# Designing a minibinder for a MIP18 family-like protein

The surface in question is a patch of helices and loops on a MIP18 family-like domain-containing protein from Natrialbaceae. It mixes acidic side chains with tyrosines, a methionine and neighboring cysteines. The binder is a helical protein of 82 residues. All structures and binding outcomes here are computed, not measured in the lab.

Target sequence: MVLEIVVGDVLEQRLRDAVETYNRYREPMARATVLERSGRRFRVEFEGPFCTTCCRDDYVDDLRYELDEHGVSADAVTIEEVERVGLETYEATMTVAEPAVSE

Starting binder: SEELFERYRRIFLRFLALLREQGPRAREAVIALLERHFAENGLSDDIELQLLAQRIWRRFIHNPDAIEAYADERLREYAAQQ

The two are predicted to dock like this:
């Protein structure tokens, strides 16, 4: 039996791949987990000792560049808010811009 | 320390020169080159510096005009932490 592949959301697949790559290269300093997504808006948890380094903001920003590697331009990704929710945990809300349409 | 910053900066600039000689490369190839280059300079186990070098490289391709200031600031801060 061949399971029908639901042609889902390209953004969902690119996000999943970018997070996997993010974690492959940054563990144990930082690990990203997508907590929820609604359309082009998603919330990501970043956990790890990076929270006490000089470069902690860059670790959060790094996900934009991983998305770029996976086909979602870094220029299209906005980090809208970042909140520290634990000693070694941040949550960030990000939005992927839609293509502009002008009349 | 100024000596440590200058060492890191020299190693980083040589890494960038190697990248320019080899042309556009996939991320995995860049990381392999970085690992070899850092091993040759006795930095195989400095994962934070290697991640910082990757980060500097990614920002360079997105904003080449600002990269020297960004790299100098980040490498100086990292050296001060050591």
């Amino acid at each position: 039996m061949v399971l029908e592949i639901v042609v889902g959301d390209v953004l969902e697949q690119r996000l999943r791949d970018a997070v996997e790559t993010y974690n492959r290269y940054r563990e144990p300093m930082a690990r990203a987990t997508v907590l929820e997504r609604s359309g082009r808006r998603f919330r990501v948890e970043f956990e790890g000792p990076f929270c006490t380094t000089c470069c902690r903001d860059d670790y959060v920003d790094d996900l934009r560049y991983e998305l770029d590697e996976h086909g979602v331009s870094a220029d299209a990704v906005t980090i809208e808010e970042v909140e520290r929710v634990g000693l070694e945990t941040y949550e960030a809300t990000m939005t992927v811009a839609e293509p502009a349409v002008s009349e | 320390s100024e000596e440590l910053f200058e060492r890191y900066r020299r190693i980083f600039l040589r890494f960038l020169a190697l990248l320019r000689e080899q042309g556009p490369r996939a991320r995995e190839a860049v990381i392999a080159l970085l690992e070899r280059h850092f091993a040759e300079n006795g930095l195989s186990d400095d994962i934070e510096l290697q991640l910082l070098a990757q980060r500097i490289w990614r920002r360079f391709i997105h904003n080449p005009d600002a990269i020297e200031a960004y790299a100098d600031e980040r490498l100086r801060e990292y050296a001060a932490q050591q």

Each step mutates the baseline, the best binder so far. The first baseline is the starting binder, which has no reliably predicted position on the target.

## Step 1: I31V+R74Y

Does I31V+R74Y hurt predicted binding?

Result: Yes, it does. The binder loses a methyl group in helix 2 and trades a positive charge for a ring in helix 4. Neither version docks reliably, so contacts cannot explain the drop. The baseline stays.

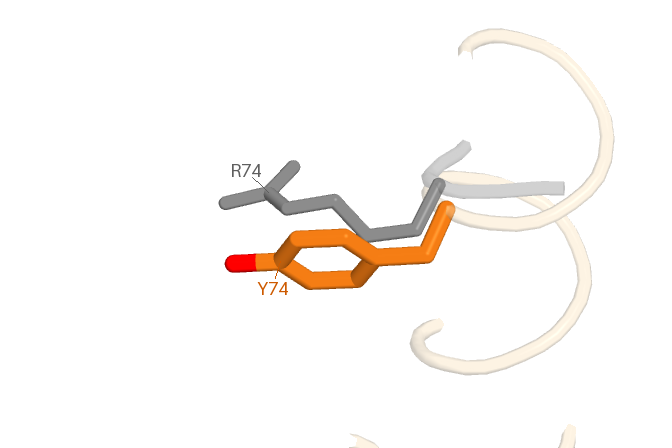
R74Y, with the old binder overlaid on the new pose and no target residue near enough to draw; close-ups show old side chains gray, new ones orange and target residues blue. Dashes in these pictures mark polar contacts in a single prediction; the text goes by what most predictions agree on, which may be fewer bonds.

## Step 2: E28L+E48D+R59A

Does E28L+E48D+R59A gain or lose predicted affinity?

Result: It loses affinity and is discarded. The binder gives up charges at 28 in helix 2 and 59 in helix 3, and its acid at 48 shortens. With placement still uncertain, the cause is unknown.

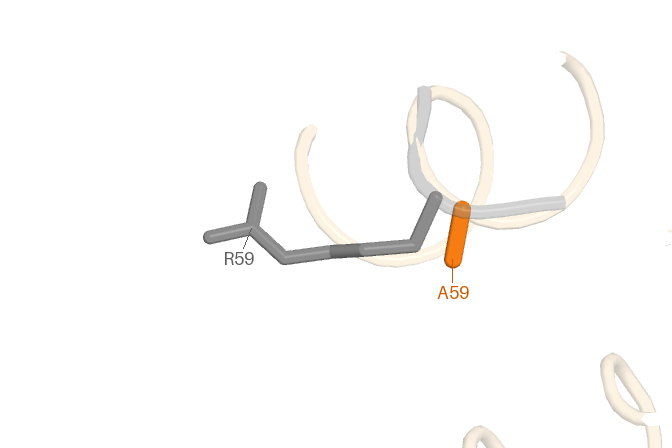
R59A, with the old binder overlaid on the new pose and no target residue near enough to draw.

## Step 3: R58L+R59I+E77T

True or false: R58L+R59I+E77T is predicted to outperform the baseline.

Result: False, it underperforms and is dropped. Adjacent arginines in binder helix 3 become hydrophobic, and helix 4 loses an acid. There is no trustworthy pose to interpret.

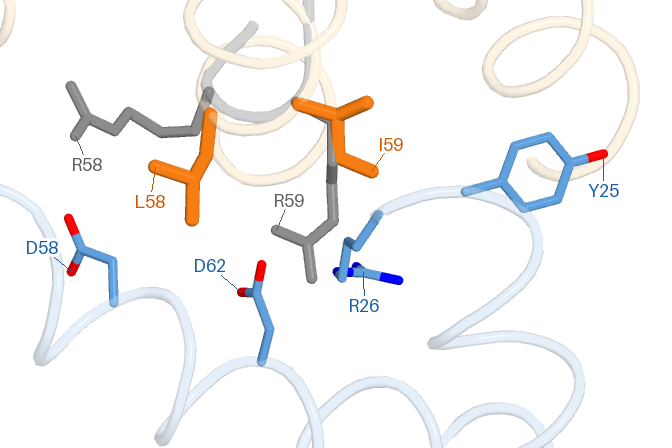
R58L and R59I near target Y25, R26, D58 and D62, with the old binder overlaid on the new pose.

## Step 4: L51Y+R55Y

Is L51Y+R55Y expected to harm binding?

Result: Yes, so the baseline stands. These bulky rings sit one turn apart on binder helix 3, but the binder still finds no dependable position, leaving the loss unexplained.

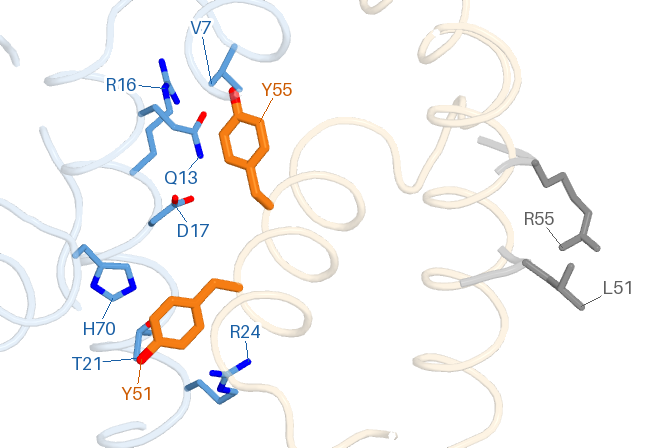
L51Y and R55Y near target residues including R16, D17, T21 and R24, with the old binder overlaid on the new pose.

## Step 5: R58L

Explain whether R58L raises or lowers modelled affinity.

Result: It raises it greatly and becomes the baseline. The binder now docks, with L58 on helix 3 against target Y65, E66 and E69. Despite the nearby acids, leucine probably suits this spot because it can cover the tyrosine ring and the glutamates' carbon stems. In step 3, the accompanying mutations evidently masked this benefit.

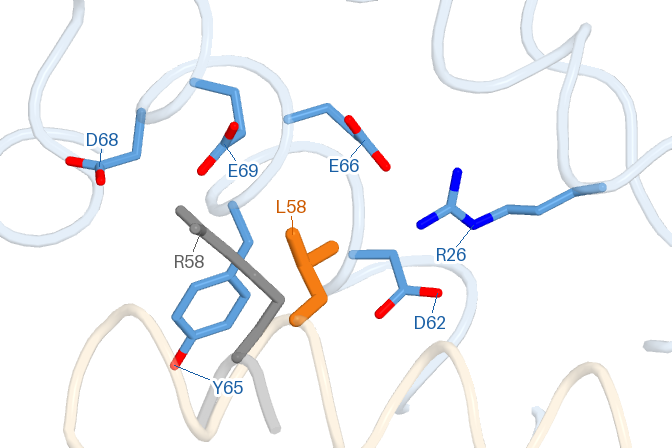
R58L among target R26, D62, Y65, E66, D68 and E69.

## Step 6: Q54Y+I61R+D72T

True or false: Q54Y+I61R+D72T should beat the baseline in predicted binding.

Result: True, and all three mutations carry forward. On binder helix 3, Q54 only grazes target Y25, whereas Y54 hydrogen-bonds to target E66. Binder I61 brushes target E69, whereas R61 forms salt bridges with target D68 and E69. Binder position 72 makes no steady contact either way.

Binder R27 also leaves an unfavorable approach to target R26 and pairs with target E69, although binder R55 loses target C55 and Y59. Better matching to the acids plausibly helps, but no mutation is tested alone.

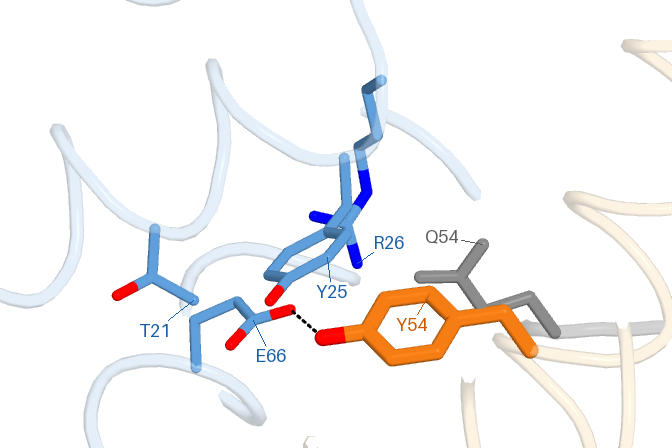
Q54Y with target T21, Y25, R26 and E66.

## Step 7: E48P+E77Q

Does E48P+E77Q weaken computed binding?

Result: No, it helps, and both mutations join the baseline. In binder helix 3, E48 lies against target T53, while P48 meets target M29, a good nonpolar partner for proline's ring. Binder 77 touches target C54 before and after. Binder R74 and Y78 gain contact with target C55 and C54, respectively. Removing acids beside an acidic target may help too, but the credit cannot be divided.

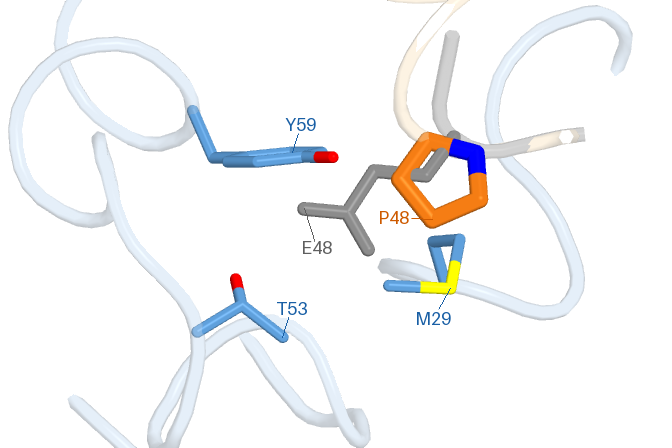
E48P with target M29, T53 and Y59.

## Step 8: R27P+P48E

Is R27P+P48E predicted to gain or lose affinity?

Result: It loses heavily and is rejected. Binder R27 in helix 2 rests on target Y25 and forms salt bridges with target E66 and E69. Proline touches target R24 and Y25 but has no charge to offer the acids. Binder 48 also loses target M29, so either mutation could contribute.

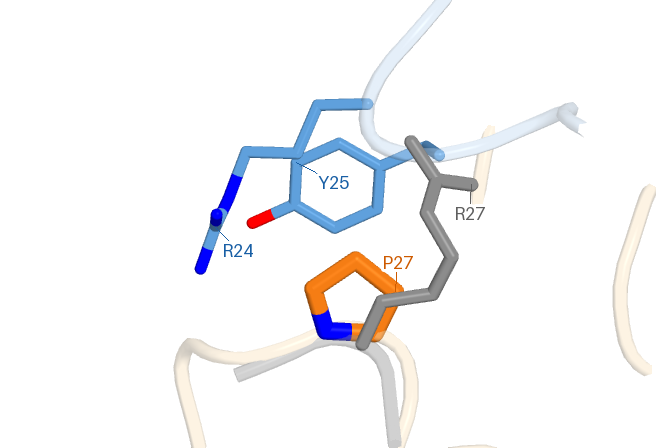
R27P with target R24 and Y25, the old binder overlaid on the new pose.

## Step 9: R27P+I67T

True or false: R27P+I67T improves on the baseline's modelled binding.

Result: False, it falls far short and is dropped. Binder P27 merely skims target E69, without arginine's salt bridges. Position 67 in binder helix 4 has no lasting contact in either form, making R27P the likelier cause.

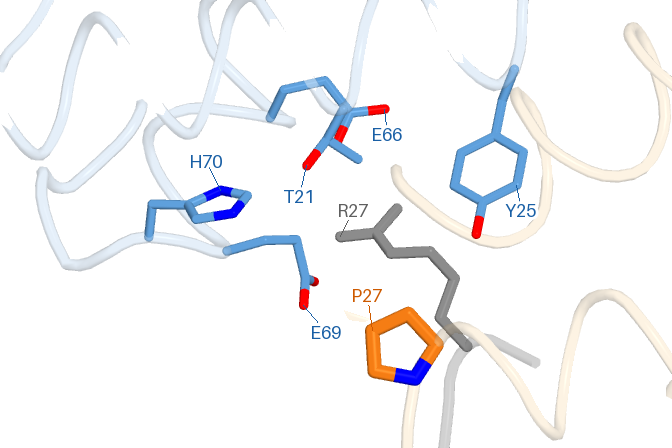
R27P with target T21, Y25, E66, E69 and H70.

## Step 10: I47P+L51A

Does I47P+L51A hurt predicted binding?

Result: Yes, and the baseline stays. On binder helix 3, position 47 goes from grazing target M29 to nestling against target P28 and M29. However, binder L51 covers target R26 and M29, while the smaller alanine touches target Y59 instead. The binder's R27 and Y54 lose their bonds to target E69 and E66, respectively, suggesting a less favorable seating.

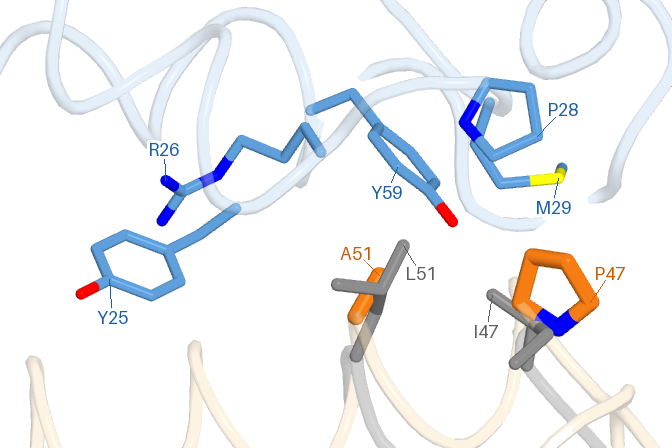
L51A and I47P with target Y25, R26, P28, M29 and Y59.

## Step 11: Y70R

Explain whether Y70R adds to or subtracts from expected affinity.

Result: It subtracts and is not kept. Y70 in binder helix 4 hydrogen-bonds to target D58. Arginine could in principle pair with that acid, yet makes no stable contact, and binder H62 loses target Y65 and D68. Placement seems to matter more here than charge.

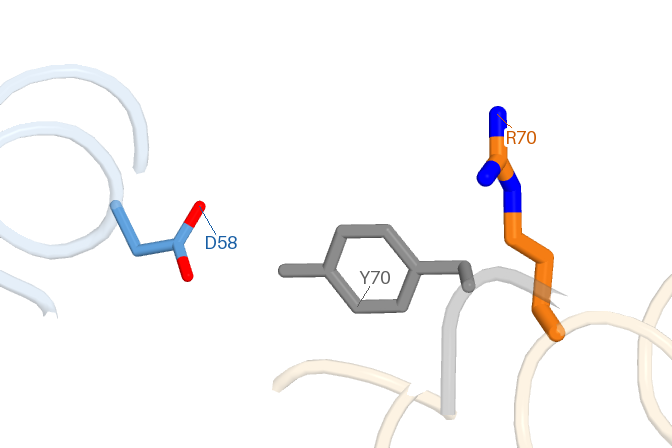
Y70R beside target D58.

## Step 12: R27P+I31L+L51A

True or false: R27P+I31L+L51A outdoes the baseline in computed binding.

Result: False, it does far worse and is discarded. In the baseline, binder R27 and I31 share target Y25, and binder L51 covers target R26 and M29. The variant no longer docks reliably, perhaps because this whole edge is disturbed at once.

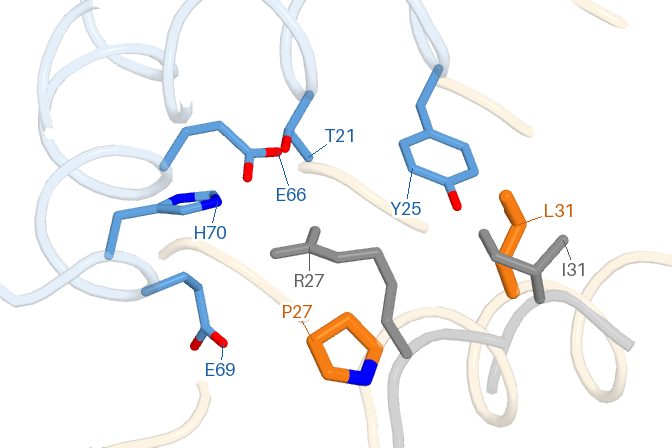
R27P and I31L near target T21, Y25, E66, E69 and H70, with the variant overlaid on the earlier pose.

## Step 13: A26S+I31L+P48E

Is A26S+I31L+P48E expected to impair binding?

Result: Yes, so the baseline holds. Binder loop position 26 stays out of steady contact, binder 31 keeps target Y25, and binder E48 keeps target M29 while adding T53. Binder R74 loses target C55, but these modest shifts do not clearly explain the decline.

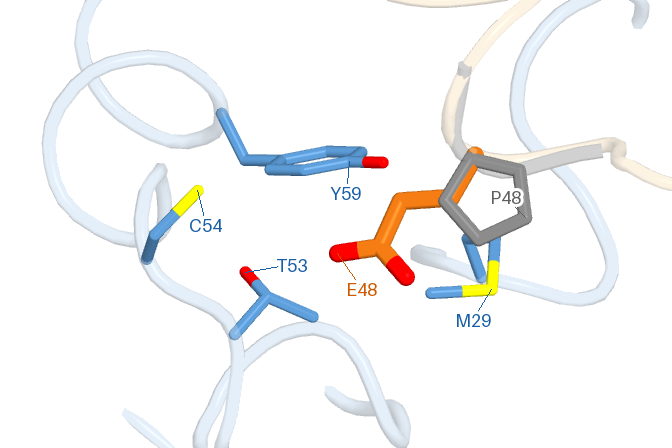
P48E with target M29, T53, C54 and Y59.

## Step 14: L58G

Does L58G gain or lose modelled affinity?

Result: It loses a great deal and is rejected. Glycine cannot reproduce binder L58's packing against target Y65, E66 and E69, and may also loosen helix 3. Binder H62 and R74 lose contacts too. Since arginine also fares poorly here, the site appears to favor a nonpolar side chain with some bulk.

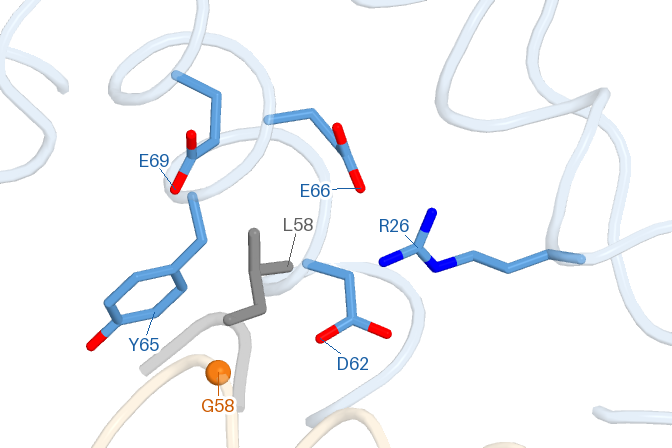
L58G with target R26, D62, Y65, E66 and E69.

## Step 15: I47P+Y70W

True or false: I47P+Y70W is predicted to bind better than the baseline.

Result: False, it is much worse and is dropped. Binder 47 loses its faint touch on target M29, and binder W70 only brushes target D58, without tyrosine's hydrogen bond. Together with step 11, this suggests that the hydroxyl is well placed, although I47P may share the blame.

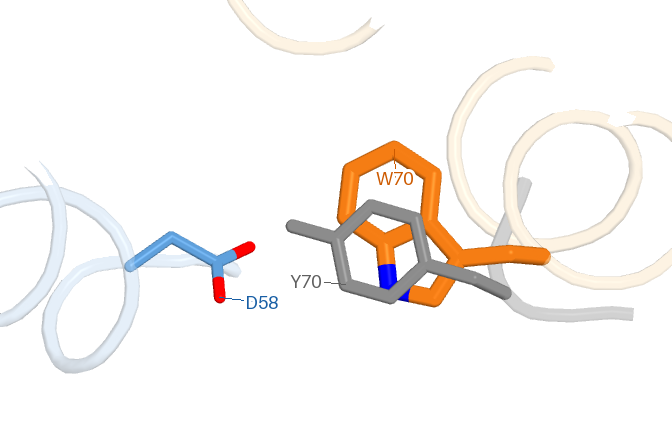
Y70W beside target D58.

## Step 16: R27M

Does R27M damage computed binding?

Result: Yes, severely, and the baseline stays. Methionine is long and flexible but uncharged, and it keeps none of binder R27's contacts with target Y25, E66 and E69. Because it falters without proline's backbone constraints, the missing positive group probably matters in the R27P variants too.

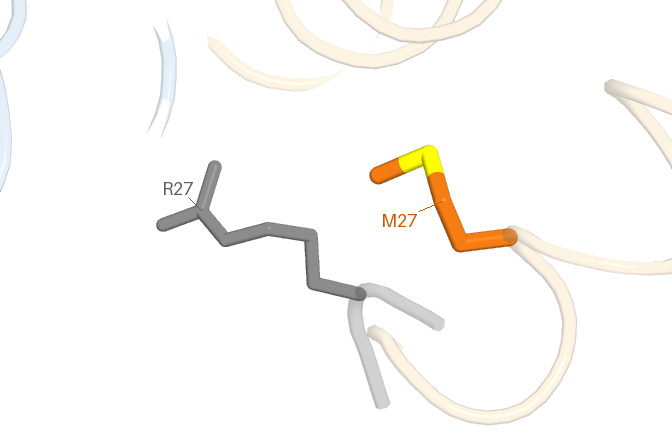
R27M, with the old binder overlaid on the new pose and no target residue near enough to draw.

## Step 17: R59L

Explain whether R59L increases or decreases predicted affinity.

Result: It decreases it sharply and is discarded. R59 in binder helix 3 forms salt bridges with target D58, D61 and D62, hydrogen-bonds to the target D58 backbone and leans on target Y65. Leucine cannot serve this acidic cluster, and reliable docking disappears. Losing this arginine may also explain the outcome of step 3.

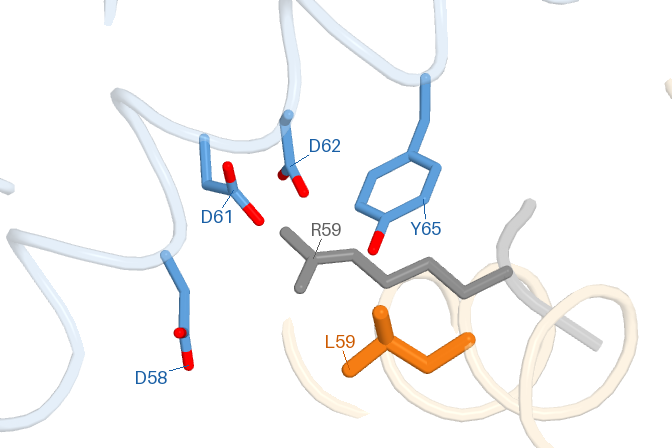
R59L with target D58, D61, D62 and Y65.

## Step 18: R74K

True or false: R74K would surpass the baseline in modelled binding.

Result: False, it underperforms and is not kept. Lysine in binder helix 4 retains the salt bridge to target D58 but loses arginine's contact with target C55. Binder Y70's hydrogen bond to target D58 also goes. Arginine's broad, flat tip apparently contributes more than charge.

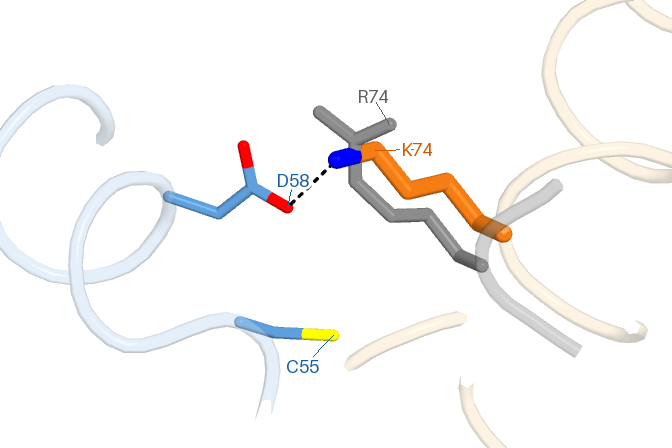
R74K with target C55 and D58.

## Step 19: L51A+Y54L

Is L51A+Y54L expected to hurt binding?

Result: Yes, greatly, and the baseline stands. Binder A51 gives up target R26 and M29 and only grazes target Y59. Binder L54 loses tyrosine's packing with target Y25 and its hydrogen bond to target E66. Shrinking both side chains likely leaves this part of helix 3 poorly supported.

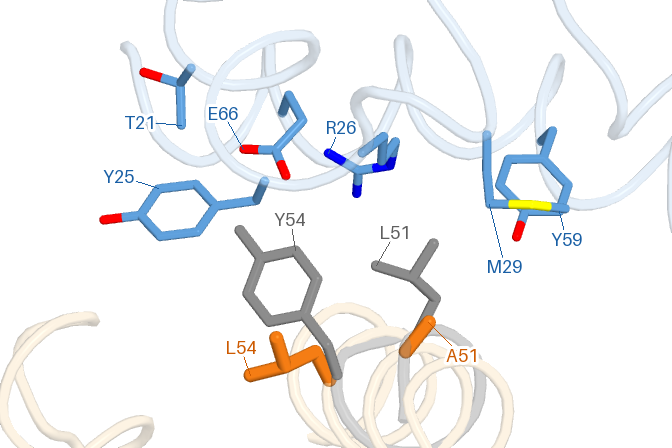
L51A and Y54L with target T21, Y25, R26, M29, Y59 and E66.

## The best design

The best design comes from step 7 and carries E48P+Q54Y+R58L+I61R+D72T+E77Q. Its interface is confidently modelled, and its predicted binding is far better than that of the starting binder.

Final binder: SEELFERYRRIFLRFLALLREQGPRAREAVIALLERHFAENGLSDDIPLQLLAYRIWLRFRHNPDAIEAYATERLRQYAAQQ

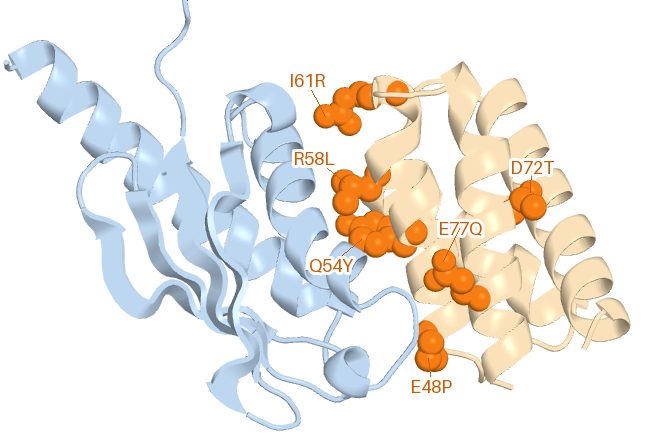
The final complex, with the target pale blue, the binder pale orange and side chains that differ from the start as orange spheres.

## What this target wants

The predictions favor a leucine at binder 58 against target Y65, surrounded by well-placed arginines. Binder R27 serves target E66 and E69, R59 serves the target's D58, D61 and D62 cluster, and R74 serves target D58 and C55. Binder Y70 adds a hydrogen bond to target D58. Each of these positions is supported by a single mutation.

With less direct evidence, the models favor binder Y54 for target Y25 and E66, binder R61 for target D68 and E69, and nonpolar binder I31, P48 and L51 along target Y25, R26 and M29. Binder R55 and H62 reach further target acids, while binder Q77, Y78 and Q81 cover target C54.

In the binder, the predictions argue against removing the charge at 27 or 59, placing arginine or glycine at 58, replacing Y70, or substituting lysine at 74. Shrinking L51 also looks unfavorable, though it is never tested alone. Even on this acidic surface, positive charge appears to help only where its shape and position fit.